Client: What are we starting from, and how does it sit?

Consultant: The target is the phenylacetic acid degradation protein PaaD from Pseudomonadota, and the binder is a 69-residue minibinder. All structures and binding outcomes here are computed, not measured.

Target sequence: MLSGDKASAALGMELQNVGAGTATLSMLVRRDMVNGHNIAHGGMVFSLADTAFACACNSHNVVNVAQSCHINFTRPALLGDVLTAKAVEVTRGRRSGVYDVRVENQDGKLVALFRGQCANLNENIVET

Starting design: SNEEQQELIIQVFQIFVDWRNGKYESPEEVIEEWRKVLEEAEETLSDKQVRFIRNLINRFVQIIKLLSN

Folding the sequences together gives this model.
């Protein structure tokens, strides 16, 4: 990864499922994502959870942007792990929604818990 | 069909995920990929289903413009 374009350095997140208020993404923890102890940088785990959250909250018919979020890292993600982030809607009101994202490794062990609140925007932009 | 719509919805979301992955050099590249999905929807789906996909794409376009500025 010395001088490639962004496509060659992509995080490798893969969408597995999306539904009304839900989304599931996966990501392989590669060598270029870990520190000297073979532990993935927290920002990589956060990016996976945040992307699952963004997909889930924007699965409805209104624009949603992140308003706030919180993440707890409960277990290190290790080189070679396949992480799965599952976002689910906890509640949705007229102006906002709350979503939980659980990030688990291939053994079903919890790596992170993420909660995000999105805010509805009342704007649609058409690009034709 | 509902299955055809779901496939295109998944493509819209996958394009957003690809943007988050760093696949695209510019917002214009991402928007062009979404335009291709919308064109396919217009040829294969009902008007109501097309409106749903168009609105979904518009929301993601708004998101990437906010994050790009």

The binder's first helix lays Phe13, Phe16 and Val17 against a largely nonpolar target surface that includes Met13, Val18, Leu25, Ala54 and Cys55. On that helix, Arg20 forms a salt bridge with target Asp50, while Gln6 and Asn21 hydrogen-bond to target backbone. From the third helix, Arg59 and Phe60 meet the target's stretch from Asn58 to Val63.

Client: Would I10M be considered an affinity-maturing mutation?

Consultant: No, predicted affinity stays flat. In the first helix, Ile10 only grazes target Leu15 and Val18. The longer methionine settles against Leu15, apparently too little to matter, so the starting design stays.

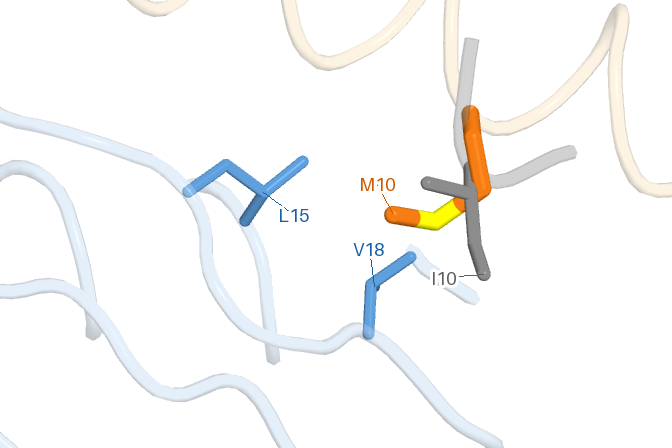
I10M near target Leu15 and Val18, with the old side chain gray, the new one orange and target residues blue. The close-ups each come from a single predicted structure, whose polar contacts are dashed; the text counts only contacts that most of the models share.

Client: Weaker or stronger: the binder with V17Y/Y24F?

Consultant: Far weaker in the prediction, with no reliable placement on the target. Val17 had nestled against target Met13 and Leu25, where tyrosine may be too bulky. The binder's loop residue Tyr24 had no lasting contact, though its mutation could contribute.

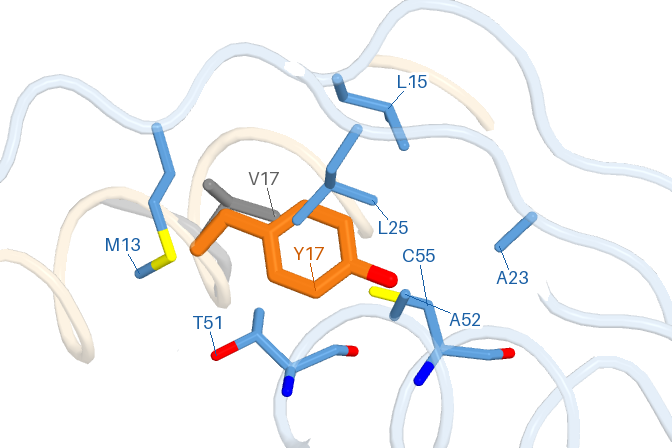
V17Y laid onto the earlier pose, near target Met13, Leu25 and Thr51.

Client: Does the binder bind the target better with E25D/Q62K?

Consultant: No, it is predicted to bind about the same. The shorter Asp25 gives up a faint loop contact with target Lys6. In the third helix, Lys62 trades light touches on target Val63 and Leu121 for a hydrogen bond to the backbone of Asn124. Neither mutation is kept.

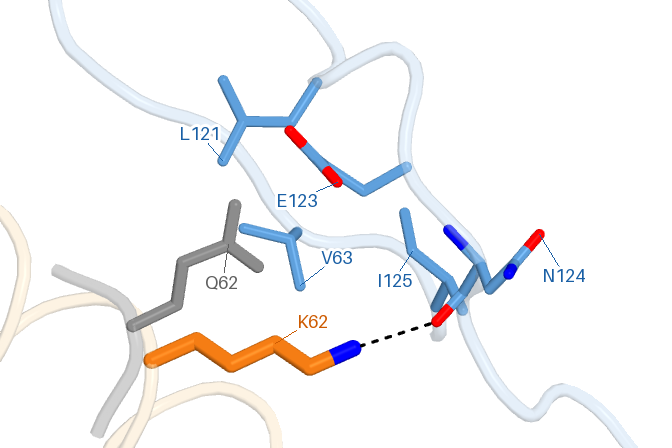
Q62K near target Val63, Leu121 and Asn124.

Client: What happens to binding when the binder carries F60M/I63L?

Consultant: Predicted binding improves, making this the best design so far. The contacts don't explain it well: Met60 touches target Asn58 less than Phe60 did, and Leu63 adds only a brush with Val65 to light contacts with Asn58 and Asn64. Neither third-helix mutation can be credited alone, and both carry forward.

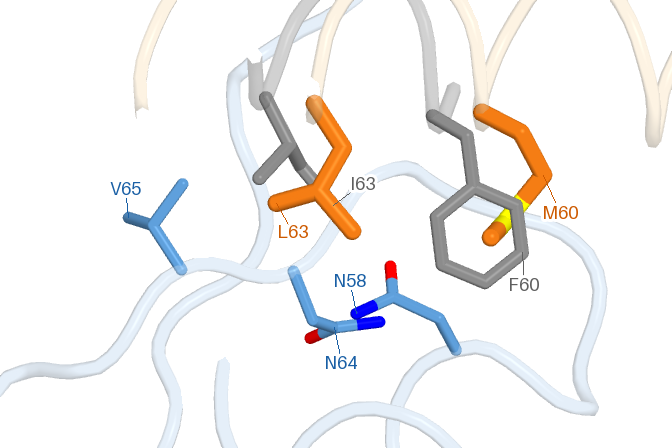
F60M and I63L beside target Asn58, Asn64 and Val65.

Client: Would F13E/N21Y mature affinity?

Consultant: No, it erodes predicted affinity severely, leaving the binding position uncertain. Phe13 had covered target Val18, Cys55, Asn58 and Ser59, and burying a charge there is probably costly. Tyrosine may also crowd target Gly12 and Met13, whose backbone Asn21 had hydrogen-bonded. Either mutation could be responsible.

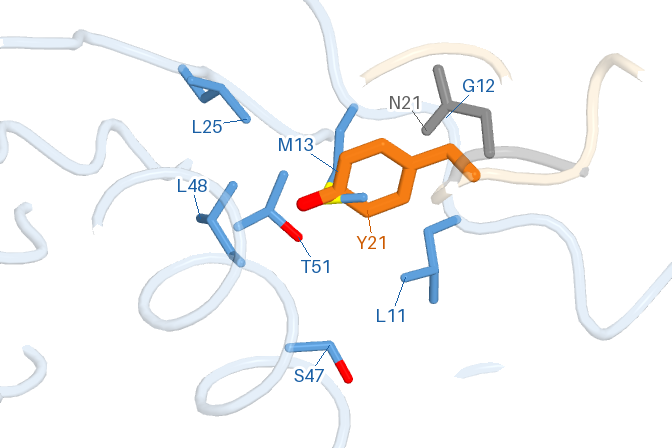
N21Y laid onto the earlier pose, near target Leu11, Gly12 and Met13.

Client: Is the variant with Q14F/R59Y weaker or stronger?

Consultant: Much weaker, by prediction, and no convincing complex emerges. The binder's Gln14 had only skimmed target Leu15. Arg59 did more, bonding to the backbone of target His60 and lying along Asn61, Val62 and Val63. A rigid ring may not follow that loop, although Phe14 could share the blame.

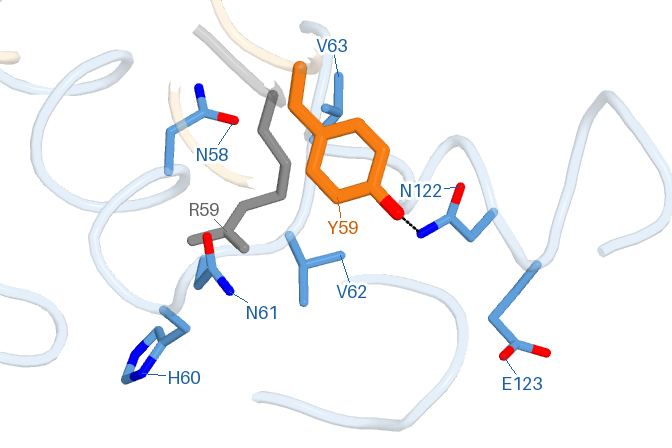
R59Y beside the target loop from His60 to Val63.

Client: Does the binder bind better with I10F?

Consultant: Yes, it is predicted to bind better. Where isoleucine hardly reached target Leu15 and Val18, phenylalanine rests on both and on Gln16. A broad ring seems to cover this strand as methionine could not. This lone mutation earns the credit and joins F60M/I63L in the best design so far.

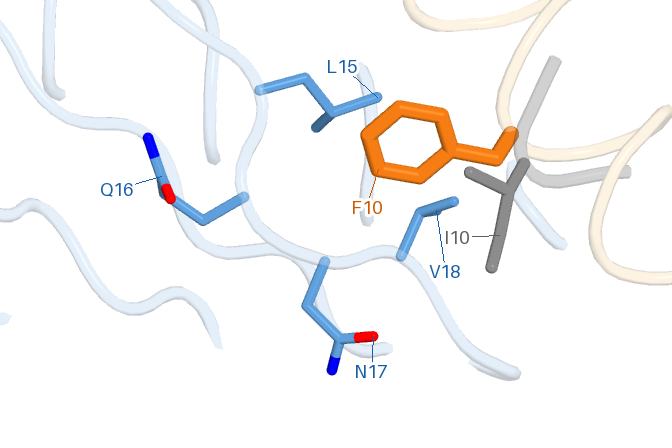
I10F against the target strand from Leu15 to Val18.

Client: What happens to binding with F13M/L63V?

Consultant: It deteriorates in the prediction. The binder's Met13 retains target Val18 and Cys55 but lacks the ring's contacts with Asn58 and Ser59. Its Val63 remains only lightly engaged, while Met60 moves onto target Asn58. Reduced coverage at position 13 is a plausible cause, though not an isolated one.

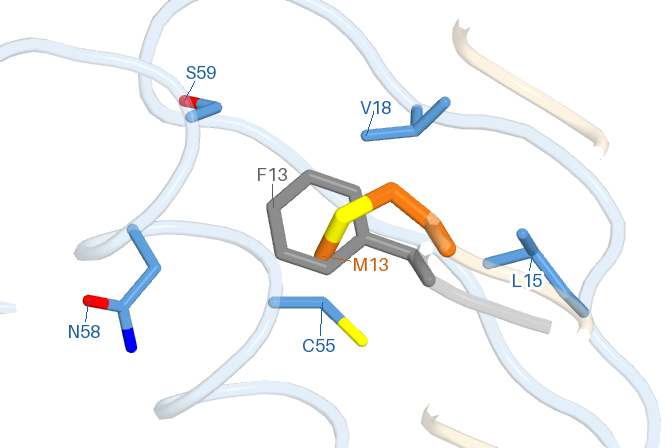
F13M among target Val18, Cys55, Asn58 and Ser59.

Client: Would N21D/Q62G count as affinity-maturing?

Consultant: No, predicted affinity falls sharply, with no dependable pose. Aspartate lacks the amide hydrogens that Asn21 can donate to the backbone of target Gly12 and Met13. Glycine removes the side chain that rested on target Val63 and may loosen the third helix. Both explanations are inferences.

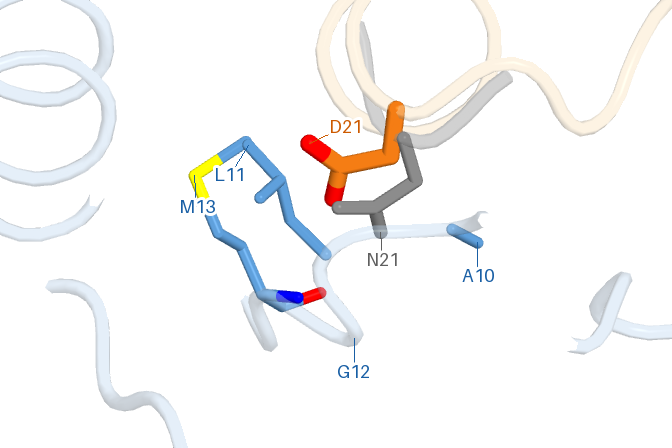
N21D laid onto the earlier pose, beside target Leu11, Gly12 and Met13.

Client: Weaker or stronger with F10Y/L63E?

Consultant: Weaker, according to the prediction. Tyr10 gains a hydrogen bond to the backbone of target Leu15 but stops packing on Gln16 and Val18. Glu63 brings a charge near target Asn58 and Asn64, touching them only lightly. The binder's Gln6 and Arg59 also lose hydrogen bonds, so the new bond evidently fails to offset the combined losses.

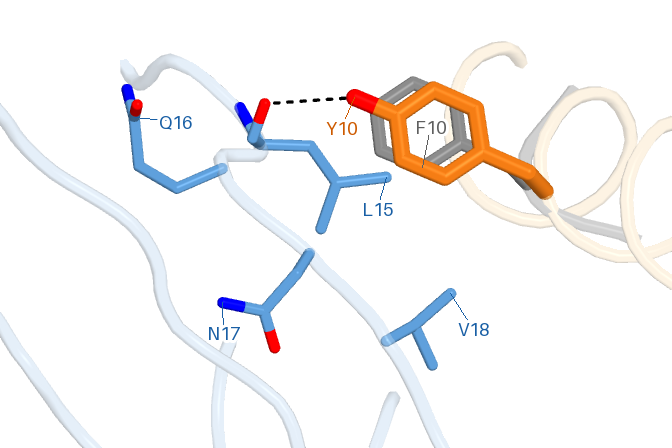
F10Y near target Leu15, Gln16 and Val18.

Client: Does the binder bind better with R20E?

Consultant: No, it is predicted to bind far worse. Glutamate still leans on target Thr51, but the hydrogen bond to that residue and the salt bridge with Asp50 disappear. Two negative charges now lie close together and probably repel. With nothing else mutated, the loss belongs to position 20.

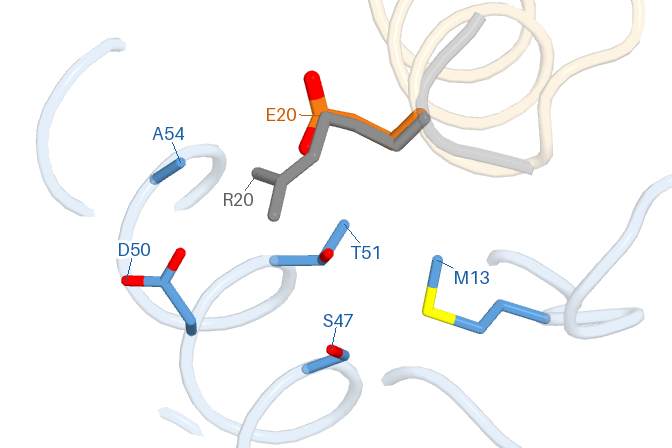
R20E near target Asp50 and Thr51.

Client: What happens when the binder carries F10G/F16A?

Consultant: Predicted binding deteriorates drastically, and the binder finds no trustworthy position. Phe10 had covered target Leu15, Gln16 and Val18, and Phe16 had covered Ala54 and Cys55. Removing both rings strips away much nonpolar contact, and glycine may destabilize the helix too.

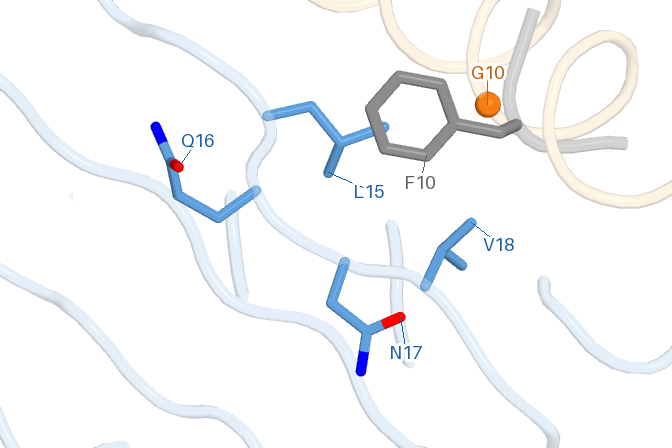
F10G opposite target Leu15, Gln16 and Val18.

Client: Would N21V/E25S mature affinity?

Consultant: No, it erodes predicted affinity. Val21 packs against target Leu11 and Met13 but cannot reproduce asparagine's hydrogen bonds, and its branched shape may fit poorly so near the target backbone. Binder position 25 has no stable contact either way. Elsewhere, Arg59 loses its bond to target Asn61, while binder Gln14 and Leu56 gain contacts.

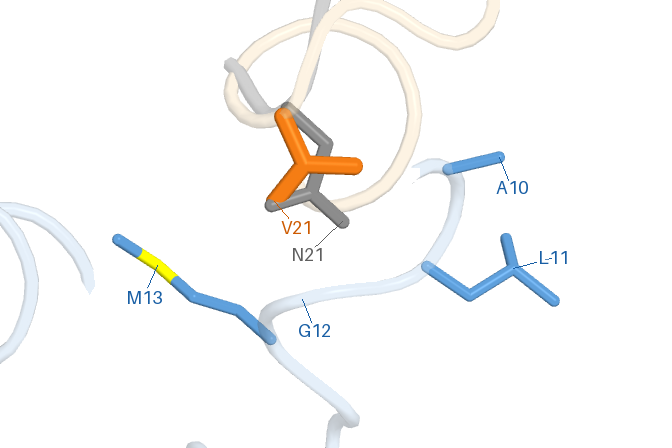
N21V beside target Leu11, Gly12 and Met13.

Client: Is the R20K/R59L variant weaker or stronger?

Consultant: Weaker, as modelled. Lys20 preserves the salt bridge with target Asp50 but not the hydrogen bond to Thr51. Leu59 still lies along target Asn61, Val62 and Val63, without arginine's hydrogen bonds. Charge and packing alone appear insufficient, though the two losses can't be separated.

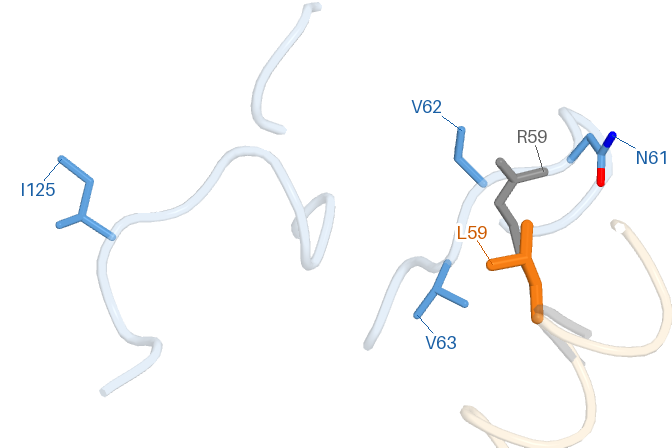
R59L along target Asn61, Val62 and Val63.

Client: Does the binder bind better with N55L/L63R?

Consultant: No, worse in the prediction. In the third helix, Leu55 exchanges a slight touch on target Asn61 for packing on Val126. Arg63 reaches target Ala54, away from leucine's neighbors Asn58, Asn64 and Val65. Despite these added contacts, a charge beside nonpolar Ala54 may be unfavorable, and binder Gln6 loses its bond to target Val18.

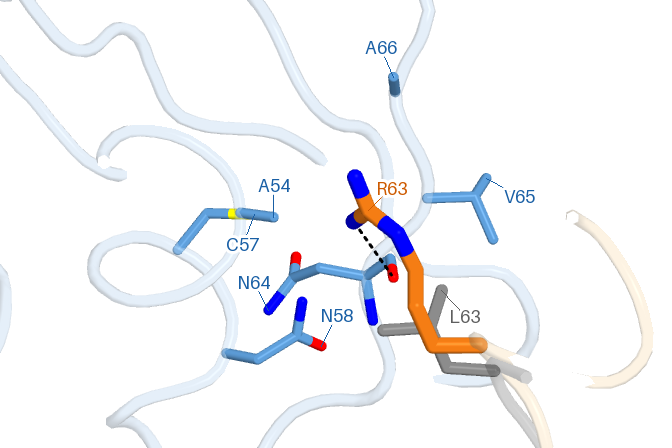
L63R near target Ala54, Asn58 and Asn64.

Client: What happens to binding with E25D/R54K?

Consultant: It is expected to stay level. Both mutations preserve charge, and neither the binder's loop position 25 nor its third-helix position 54 holds a contact before or after. The best design so far is unchanged.

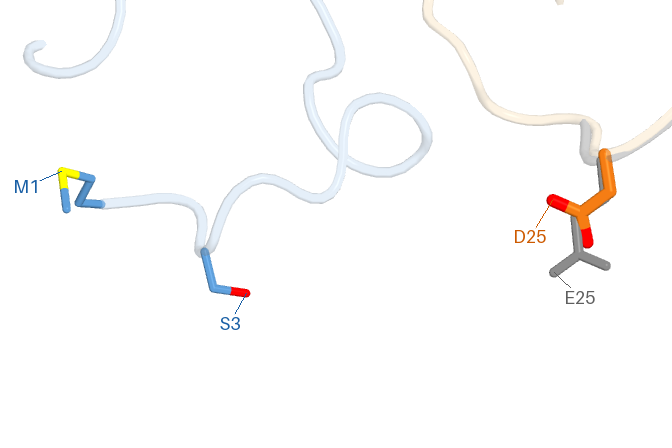
E25D with target Met1 and Ser3.

Client: Would I15V/N21G be considered affinity-maturing?

Consultant: Yes, it matures predicted affinity, and both mutations carry forward. Binder position 15 stays clear of the target. Gly21 gives up asparagine's contacts with target Gly12 and Met13 and makes a backbone-to-backbone hydrogen bond with Leu11.

Meanwhile, binder Gln14 bonds to the backbone of target Met13 and Leu15, and Val17 gains target Thr51, although Gln6 and Arg59 lose hydrogen bonds. Having no side chain at 21 may let the helix settle closer, but I15V could contribute.

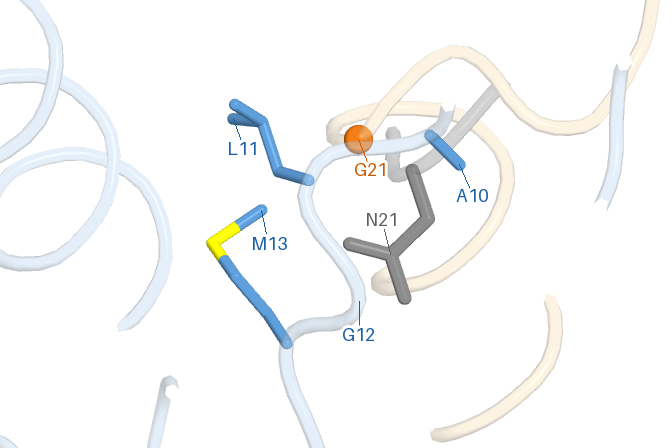
N21G beside target Leu11, Gly12 and Met13.

Client: Weaker or stronger with N2P/N55Q?

Consultant: Neither, by prediction, so these are not kept. Binder position 2, at the start of the first helix, is away from the interface with either residue. Gln55 loses only asparagine's marginal contact with target Glu127.

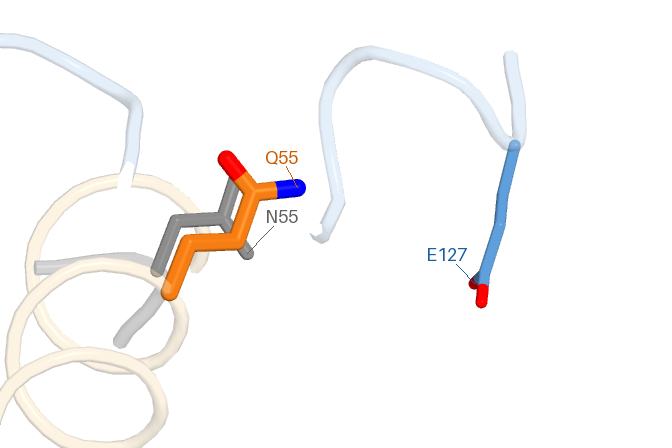
N55Q with target Glu127.

Client: Does the binder bind better with E25D/V61I?

Consultant: No, about the same in the prediction. Asp25 now forms a salt bridge with target Lys6, while third-helix position 61 remains out of contact. Such a peripheral charge pair may be too exposed to water to add much, and neither mutation is retained.

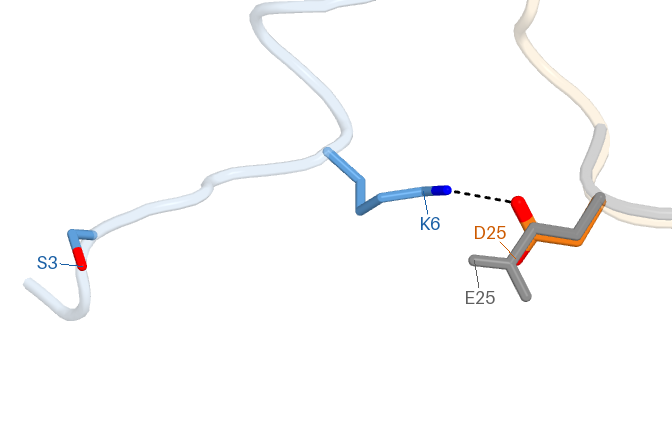
E25D near target Ser3 and Lys6.

Client: Which design comes out best overall?

Consultant: The one carrying I10F/I15V/N21G/F60M/I63L. It is predicted to bind far better than the starting design, with a confidently modelled interface.

Final design: SNEEQQELIFQVFQVFVDWRGGKYESPEEVIEEWRKVLEEAEETLSDKQVRFIRNLINRMVQLIKLLSN

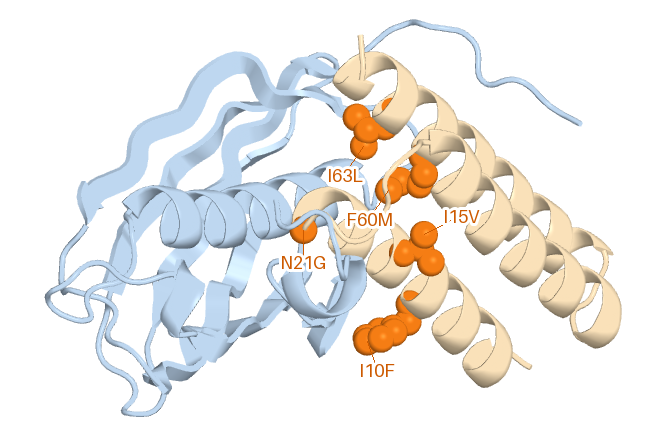
The whole final complex, with the target pale blue, the binder pale orange and side chains that differ from the start as orange spheres.

Client: So what does this target want from a binder?

Consultant: The predictions favor a first helix with a nonpolar face: Phe10 on the target's Leu15 strand, Phe13 over Val18 and Cys55, Phe16 on Ala54 and Cys55, and a compact Val17 against Met13, Leu25 and Thr51. They favor arginine at binder position 20 to pair with target Asp50, and glycine at 21 beside the target's Leu11 loop, with Gln14 bonding to nearby target backbone.

On the third helix, they favor Arg59, which both packs along and hydrogen-bonds to the target's His60 to Val63 loop, together with Met60 and an uncharged Leu63. The clearest single-mutation evidence supports the ring at 10 and warns against a negative charge at 20. Paired mutations suggest also avoiding smaller replacements for the phenylalanines, bulk at 17 or 21, and charge at 13, 21 or 63. Conservative changes at peripheral binder positions such as 25, 54 and 61 offer little predicted gain.